# Antibody side chains against 5-nitrosalicylic acid 1,2-dioxygenase

The target was a bacterial enzyme, 5-nitrosalicylic acid 1,2-dioxygenase. Its site consisted mostly of loops, with a short helical stretch and part of a strand, and mixed charged side chains with nonpolar patches. The binder was an antibody Fv.

Target sequence: MMEQPVYSAQAMEAARKDEAWGSLRWLASGRIGNAEGLTLGRVLIRKGAENPRHCHPNCEELLYLMRGRLEHTLGDETYTLEAGDTLRIPKGVFHNARSTGDEDADMIVAYDSADRQFVLEQP

Starting antibody: VH: QVQLVQSGAEVKKPGASVKVSCKASGYTFLRDPINWVRQAPRQGLEWMGMIAPLFGKTRYAQKFKDRVTMTRDTSTSTVYMELSSLRSEDTAVYYCARSDEYVGSFITLPYWGQGTLVTVSS VL: DIVMTQTPLSLSVTPGQPASISCRSSESLDKGPSLPKLYWYLHKPGQPPQLLIYLVSYRFSGVPDRFSGSGSGTDFTLKISRVEAEDVGVYYCMQGTEYGVTFGGGTKVEIK

Predicted complex (target, then binder):
Amino acid sequence: MMEQPVYSAQAMEAARKDEAWGSLRWLASGRIGNAEGLTLGRVLIRKGAENPRHCHPNCEELLYLMRGRLEHTLGDETYTLEAGDTLRIPKGVFHNARSTGDEDADMIVAYDSADRQFVLEQP
Amino acid sequence: QVQLVQSGAEVKKPGASVKVSCKASGYTFLRDPINWVRQAPRQGLEWMGMIAPLFGKTRYAQKFKDRVTMTRDTSTSTVYMELSSLRSEDTAVYYCARSDEYVGSFITLPYWGQGTLVTVSS
Amino acid sequence: DIVMTQTPLSLSVTPGQPASISCRSSESLDKGPSLPKLYWYLHKPGQPPQLLIYLVSYRFSGVPDRFSGSGSGTDFTLKISRVEAEDVGVYYCMQGTEYGVTFGGGTKVEIK
């Protein structure tokens, strides 16, 4: 059977995860059944909020910030991102982002695995 | 809170089919695959397959491929596992289990239903 | 299918003593840069299985630090540094690859 290659924005919206800090839409991944090699997501971090520290042992992440401003940690370093900036997150590096601008931070994230592994940093 | 609530125990005759339901609540149903695992009496755990609910994509263990069908109803947040041509060796407790995108990979199974006993006897 | 072989089949342990369970796969679970998809579960009678360790060595939330996992290639180990009464049950390793998901045969742990 030929797979249908167009996945509607309505379907992606129906699967949006709302968190206290923002929201997460998977646009393509092995987890939702529409990709075999990559993961693509859209992430919103609410003004003044931050997501938990975590790492991806099996994949590199690219983050493109469309709107807002981030203070983004990578290991022991912190980097500031403005709208239009791209961040590379190496596999296995613990990281998180805090939304520090005047509006919610809105970004696209890409991973070179359809099954991105996720490990929270332990205290 | 995350819950996976399965349908009740069933008694079937050889050659019949059984359809076990697993109703999910407390999380976004469409985002995480649900897996089915069974355990026959005095036996180990055996993976049967999984379904990703958003698009209905399934993957079945080779042993069950010709007899198992997994489906979902997105309006009720429920998945179903149907096993046909039942034999006495299909007597088992059947579990649904889901992954969590914040724990490991999509095959990591931190959350399990309570189990459904299916007894196949003449 | 990848066959997962657990040893021992059963283990009788004095409370407070360590326990070690081995899991061996029929082929390497090292698939490039990814952590091996190797997991440990505890199955107590009358309860569903509960996740202990994921991706070889990471403890799931709420799992005591007396549980630890290690290994690579085809050889993996679950250790319990001090066995307690609540640790009784059957322990299973599990692997997940492009060939499917398979469990080990189980290791029953009981208190002497």

All structures and all effects on binding were computed with a model, not measured. Residues are numbered sequentially along each chain, without an antibody numbering scheme. Each variant was made from, and compared with, the working design, meaning the best one up to that point.

## CDR-L1 and the tip of CDR-H3

Light-chain S34G was favored by the calculation. The serine in CDR-L1 had only grazed target N58 and Q117, and glycine made similarly faint contact, but neighboring light-chain P33 now rested against target N58. Glycine allows backbone angles that other residues resist, which may have helped the loop settle. The swap entered the working design.

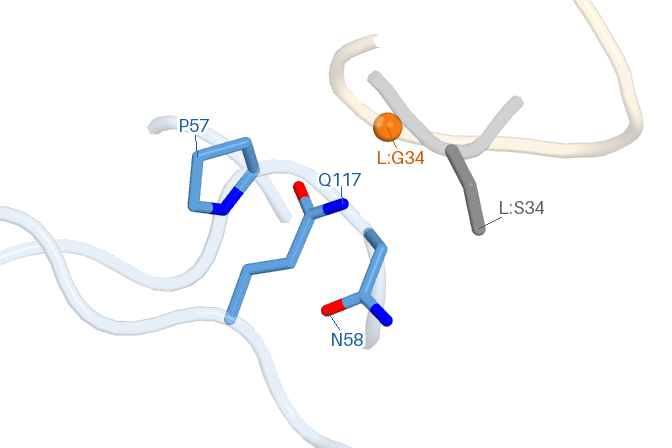
Light-chain S34G near target P57, N58 and Q117, with the old side chain gray, the new one orange and target residues blue. Throughout, dashed lines are the polar contacts of just the one model drawn; the description keeps to bonds found in a majority of the models.

Heavy-chain Y102L with G104V, both in CDR-H3, ranked worse. Leucine kept the tyrosine's contact with target F118 but lost its hydrogen bond to target E19. Valine gave up the glycine's backbone hydrogen bond with target F118, perhaps because a branched residue distorted the loop. This pair alone could not show which swap was responsible.

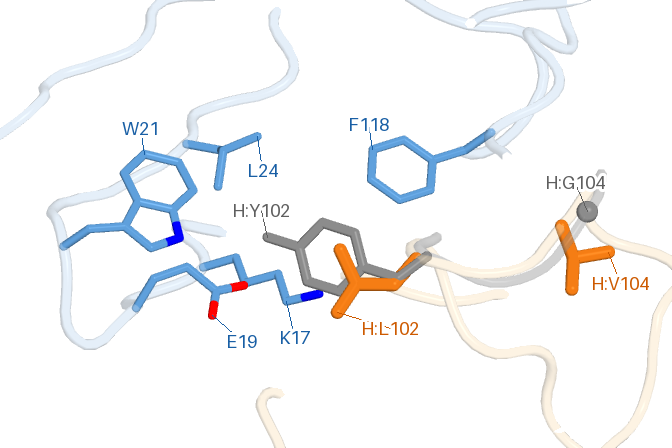
Heavy-chain Y102L and G104V with target K17, E19, W21, L24 and F118.

Heavy-chain F106E left the modelled interaction about as strong as before. Glutamate lost the ring's contact with target G30 but still lay against target R31 and D115, and the backbone hydrogen bond to D115 survived. That bond needs no particular side chain, which may explain why even an acid beside an acid was tolerated.

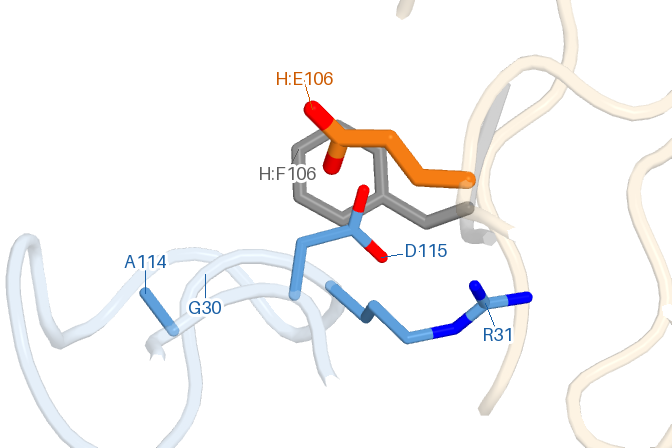
Heavy-chain F106E beside target G30, R31 and D115.

One position earlier, heavy-chain S105K was computed to be unfavorable. Serine had made only glancing contacts, whereas lysine formed a salt bridge with target D115. Contacts also shifted at heavy-chain R31 and E101, so fitting in the long side chain may have cost more than the charge pair returned.

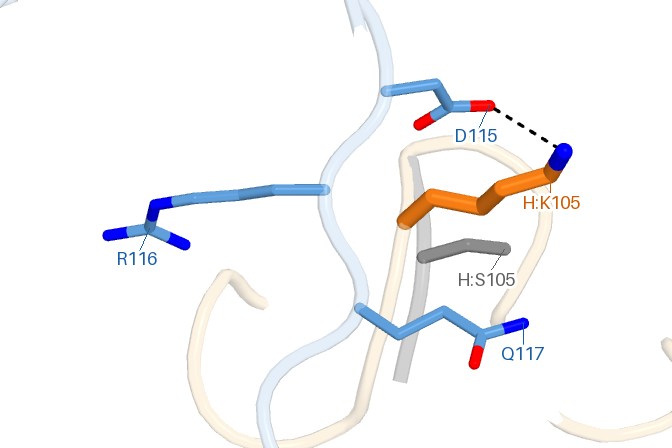
Heavy-chain S105K beside target D115, R116 and Q117.

Combining heavy-chain Y102T with light-chain L35V made little difference to the ranking. Threonine still touched target F118, although the hydrogen bond to target E19 was gone. Valine preserved both the leucine's contact with target P57 and its backbone hydrogen bond to target Q117. Smaller side chains seemed adequate here, but neither swap was kept.

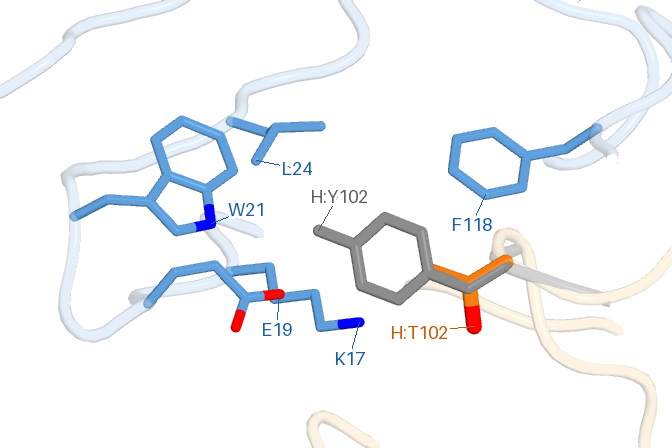
Heavy-chain Y102T among target K17, E19, W21, L24 and F118.

## The target helix and the loops across the site

With heavy-chain L30M and light-chain G34A, the modelled interaction got weaker. Methionine in CDR-H1 covered A14 and A15 of the target helix, just as leucine had. Alanine met target N58, while light-chain P33 lost its contact there, suggesting that even a methyl group could alter how CDR-L1 sat.

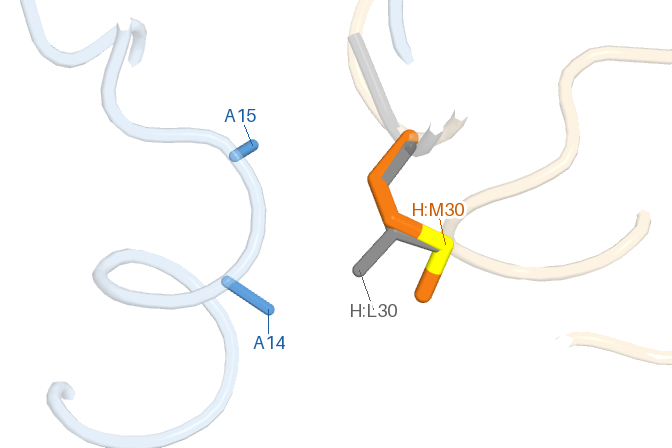
Heavy-chain L30M next to target A14 and A15.

The calculation disfavored heavy-chain S105I. Isoleucine pressed against target D115 and Q117, which serine had merely brushed, but adjacent heavy-chain G104 lost its backbone hydrogen bond with target F118. As with lysine, added bulk appeared to gain local contact at the expense of the surrounding fit.

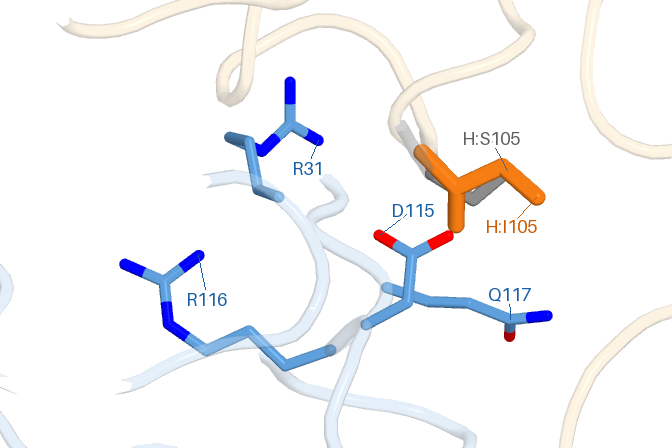
Heavy-chain S105I with target R31, D115, R116 and Q117.

A variant carrying heavy-chain E101H and light-chain G34E was expected to be a far weaker binder. Histidine kept the hydrogen bond to target W26 and added one to target R116, but the salt bridge to target K17 disappeared. The new light-chain glutamate hydrogen-bonded to target N58, which again parted from light-chain P33. Removing an acid from basic surroundings, crowding CDR-L1, or both could account for the drop.

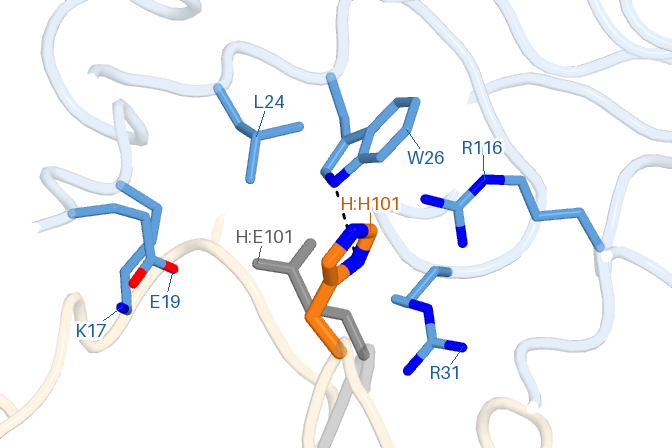
Heavy-chain E101H among target K17, E19, W26, R31 and R116.

Heavy-chain Y102M ranked about level with the working design. Like threonine, methionine maintained contact with target F118 and gave up the hydrogen bond to target E19. That bond therefore looked dispensable, making heavy-chain G104V the likelier culprit in the earlier pair, although leucine at position 102 had not been tested alone.

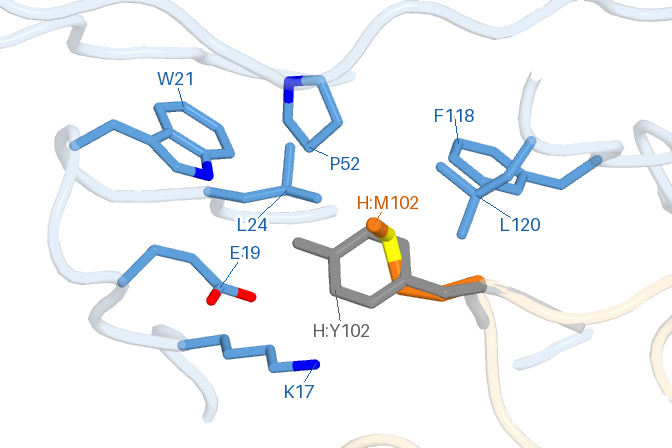
Heavy-chain Y102M with target E19, W21, L24, F118 and L120.

On its own, heavy-chain L30M was computed to be roughly neutral. Target A14 and A15 stayed covered, though heavy-chain L54 and F55 lost some contact with the helix. By comparison, this implicated light-chain G34A in the earlier decline of the pair that included L30M.

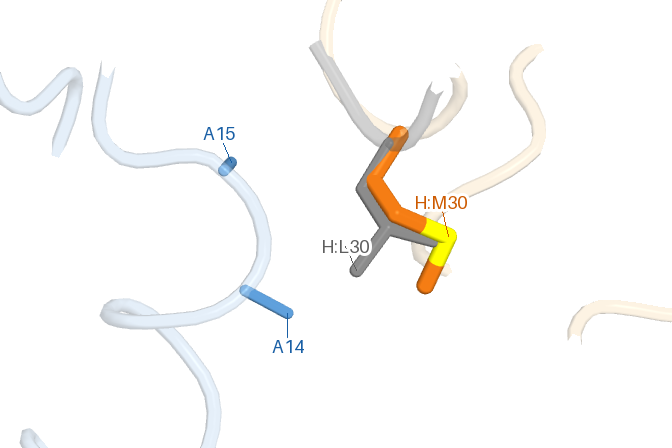
Heavy-chain L30M alongside target A14 and A15.

## Around target D115 and A15

The calculation neither favored nor disfavored heavy-chain F106A. Alanine no longer leaned on target G30 or D115, yet it still reached target R31 and held the backbone hydrogen bond to D115. Heavy-chain S105 gained a backbone hydrogen bond to target R31, as it had with F106E, possibly offsetting the missing ring.

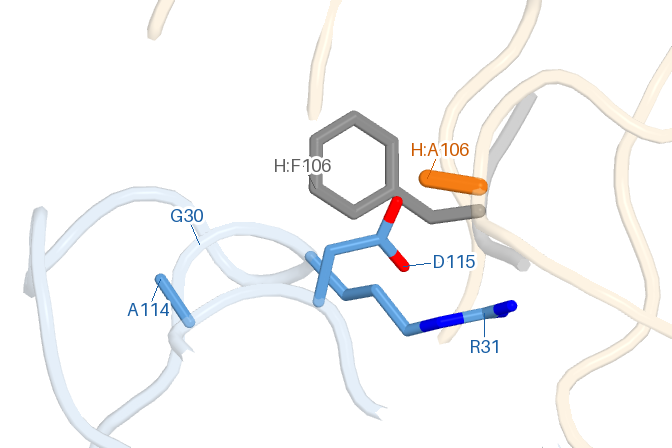
Heavy-chain F106A near target G30, R31, A114 and D115.

Heavy-chain S105D also ranked about the same as the working design. Replacing the lightly engaged serine put a negative charge near target D115, with no evident penalty. Since aspartate was tolerated while lysine and isoleucine were disfavored, size seemed to matter more than charge at this position.

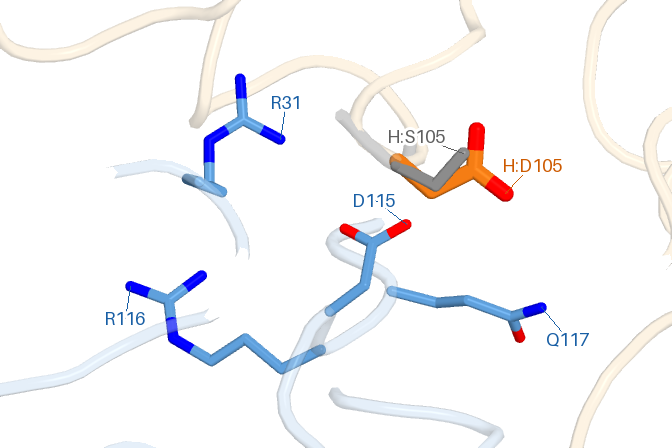
Heavy-chain S105D near target R31, D115, R116 and Q117.

After heavy-chain L30N, predicted binding was essentially unchanged. Asparagine stayed against target A15 and replaced leucine's nonpolar contact with target A14 by a hydrogen bond to its backbone. The trade appeared even, and the working design retained leucine.

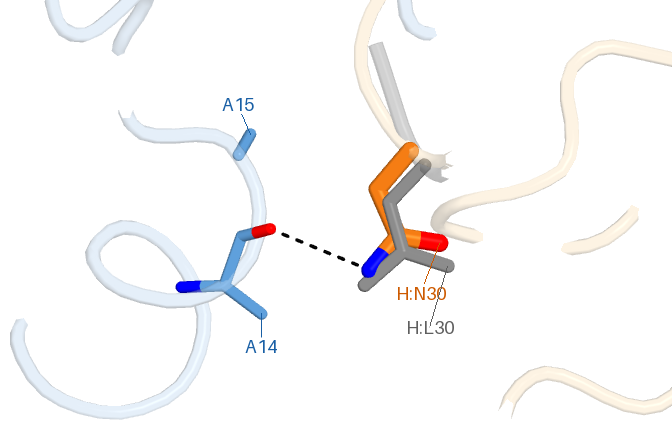
Heavy-chain L30N beside target A14 and A15.

## The heavy-chain loops around target R31 and I32

Heavy-chain F106I together with I107T was computed to be favorable. Isoleucine at 106 lost the contact with target G30 but kept those with target R31 and D115, including the backbone hydrogen bond. Position 107 had no lasting contact with the target before or after. The contacts did not explain the gain, and neither swap could be credited alone. Both joined the working design.

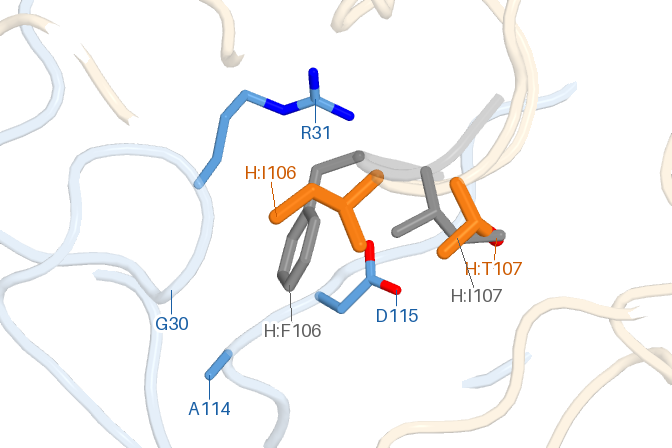
Heavy-chain F106I and I107T with target G30, R31, A114 and D115.

Pairing heavy-chain F55I with light-chain G34E gave a variant that ranked far worse. In CDR-H2, isoleucine retained contact with target Y7, I32 and N34, while losing target M12 and gaining G33. The glutamate lay against target N58, and light-chain P33 once more lost that contact. G34E had now featured in two large drops, which made it suspect, but removing the aromatic ring may also have contributed.

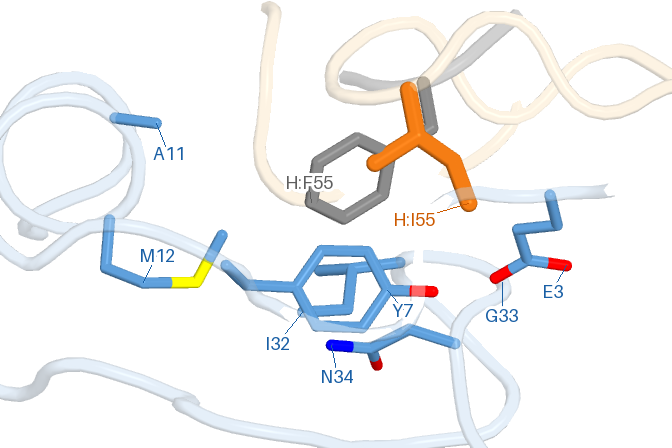
Heavy-chain F55I among target Y7, M12, I32, G33 and N34.

With heavy-chain R31G, the modelled interaction got stronger. The CDR-H1 arginine had hydrogen-bonded to the backbone of target A15 and L24, but it also lay against the positively charged target K17. Glycine made little contact itself, while target K17 gained a salt bridge with heavy-chain D32 and contacts with heavy-chain T28 and E101. Removing a bulky like charge probably freed that lysine for more suitable partners. The swap was kept.

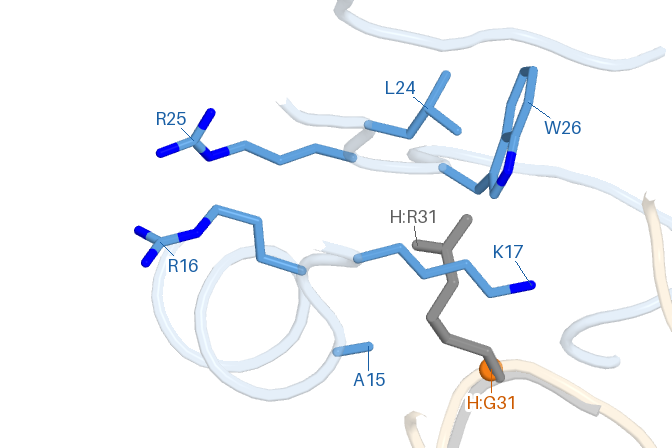
Heavy-chain R31G near target A15, K17, L24 and W26.

## The interface as a whole

The best design overall carried light-chain S34G and heavy-chain R31G, F106I and I107T. It ranked far better than the start, and its interface was predicted with confidence.

Final antibody: VH: QVQLVQSGAEVKKPGASVKVSCKASGYTFLGDPINWVRQAPRQGLEWMGMIAPLFGKTRYAQKFKDRVTMTRDTSTSTVYMELSSLRSEDTAVYYCARSDEYVGSITTLPYWGQGTLVTVSS VL: DIVMTQTPLSLSVTPGQPASISCRSSESLDKGPGLPKLYWYLHKPGQPPQLLIYLVSYRFSGVPDRFSGSGSGTDFTLKISRVEAEDVGVYYCMQGTEYGVTFGGGTKVEIK

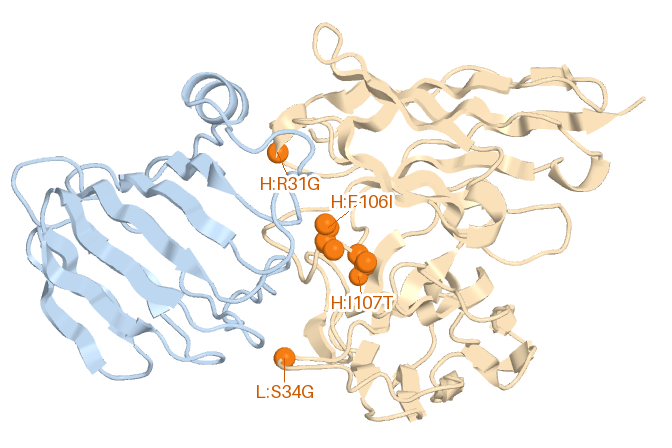
The whole final complex, with the target pale blue, the antibody pale orange and side chains that differ from the start as orange spheres.

The predictions favored a binder that met the target's basic residues with acids. Heavy-chain D32 formed salt bridges with target K17 and R31, and heavy-chain E101 with target K17 and R116, while light-chain K37 paired with the acidic target D115. Nonpolar heavy-chain L54 and F55 covered the patch around target I32. Backbone hydrogen bonds tied heavy-chain G104 and I106 and light-chain L35 to target F118, D115 and Q117, respectively. Most of these roles were read from the modelled structure and were not isolated by single swaps.

Elsewhere, the calculation preferred small residues: glycine at light-chain 34 and heavy-chain 31, probably glycine at heavy-chain 104, and serine or aspartate at heavy-chain 105. Heavy-chain 30, 102 and 106 accepted varied side chains, with isoleucine at 106 favored in combination with threonine at 107. The predictions argued against bulk at heavy-chain 105, even when it offered a salt bridge, against adding a side chain at light-chain 34, and against an arginine crowding target K17.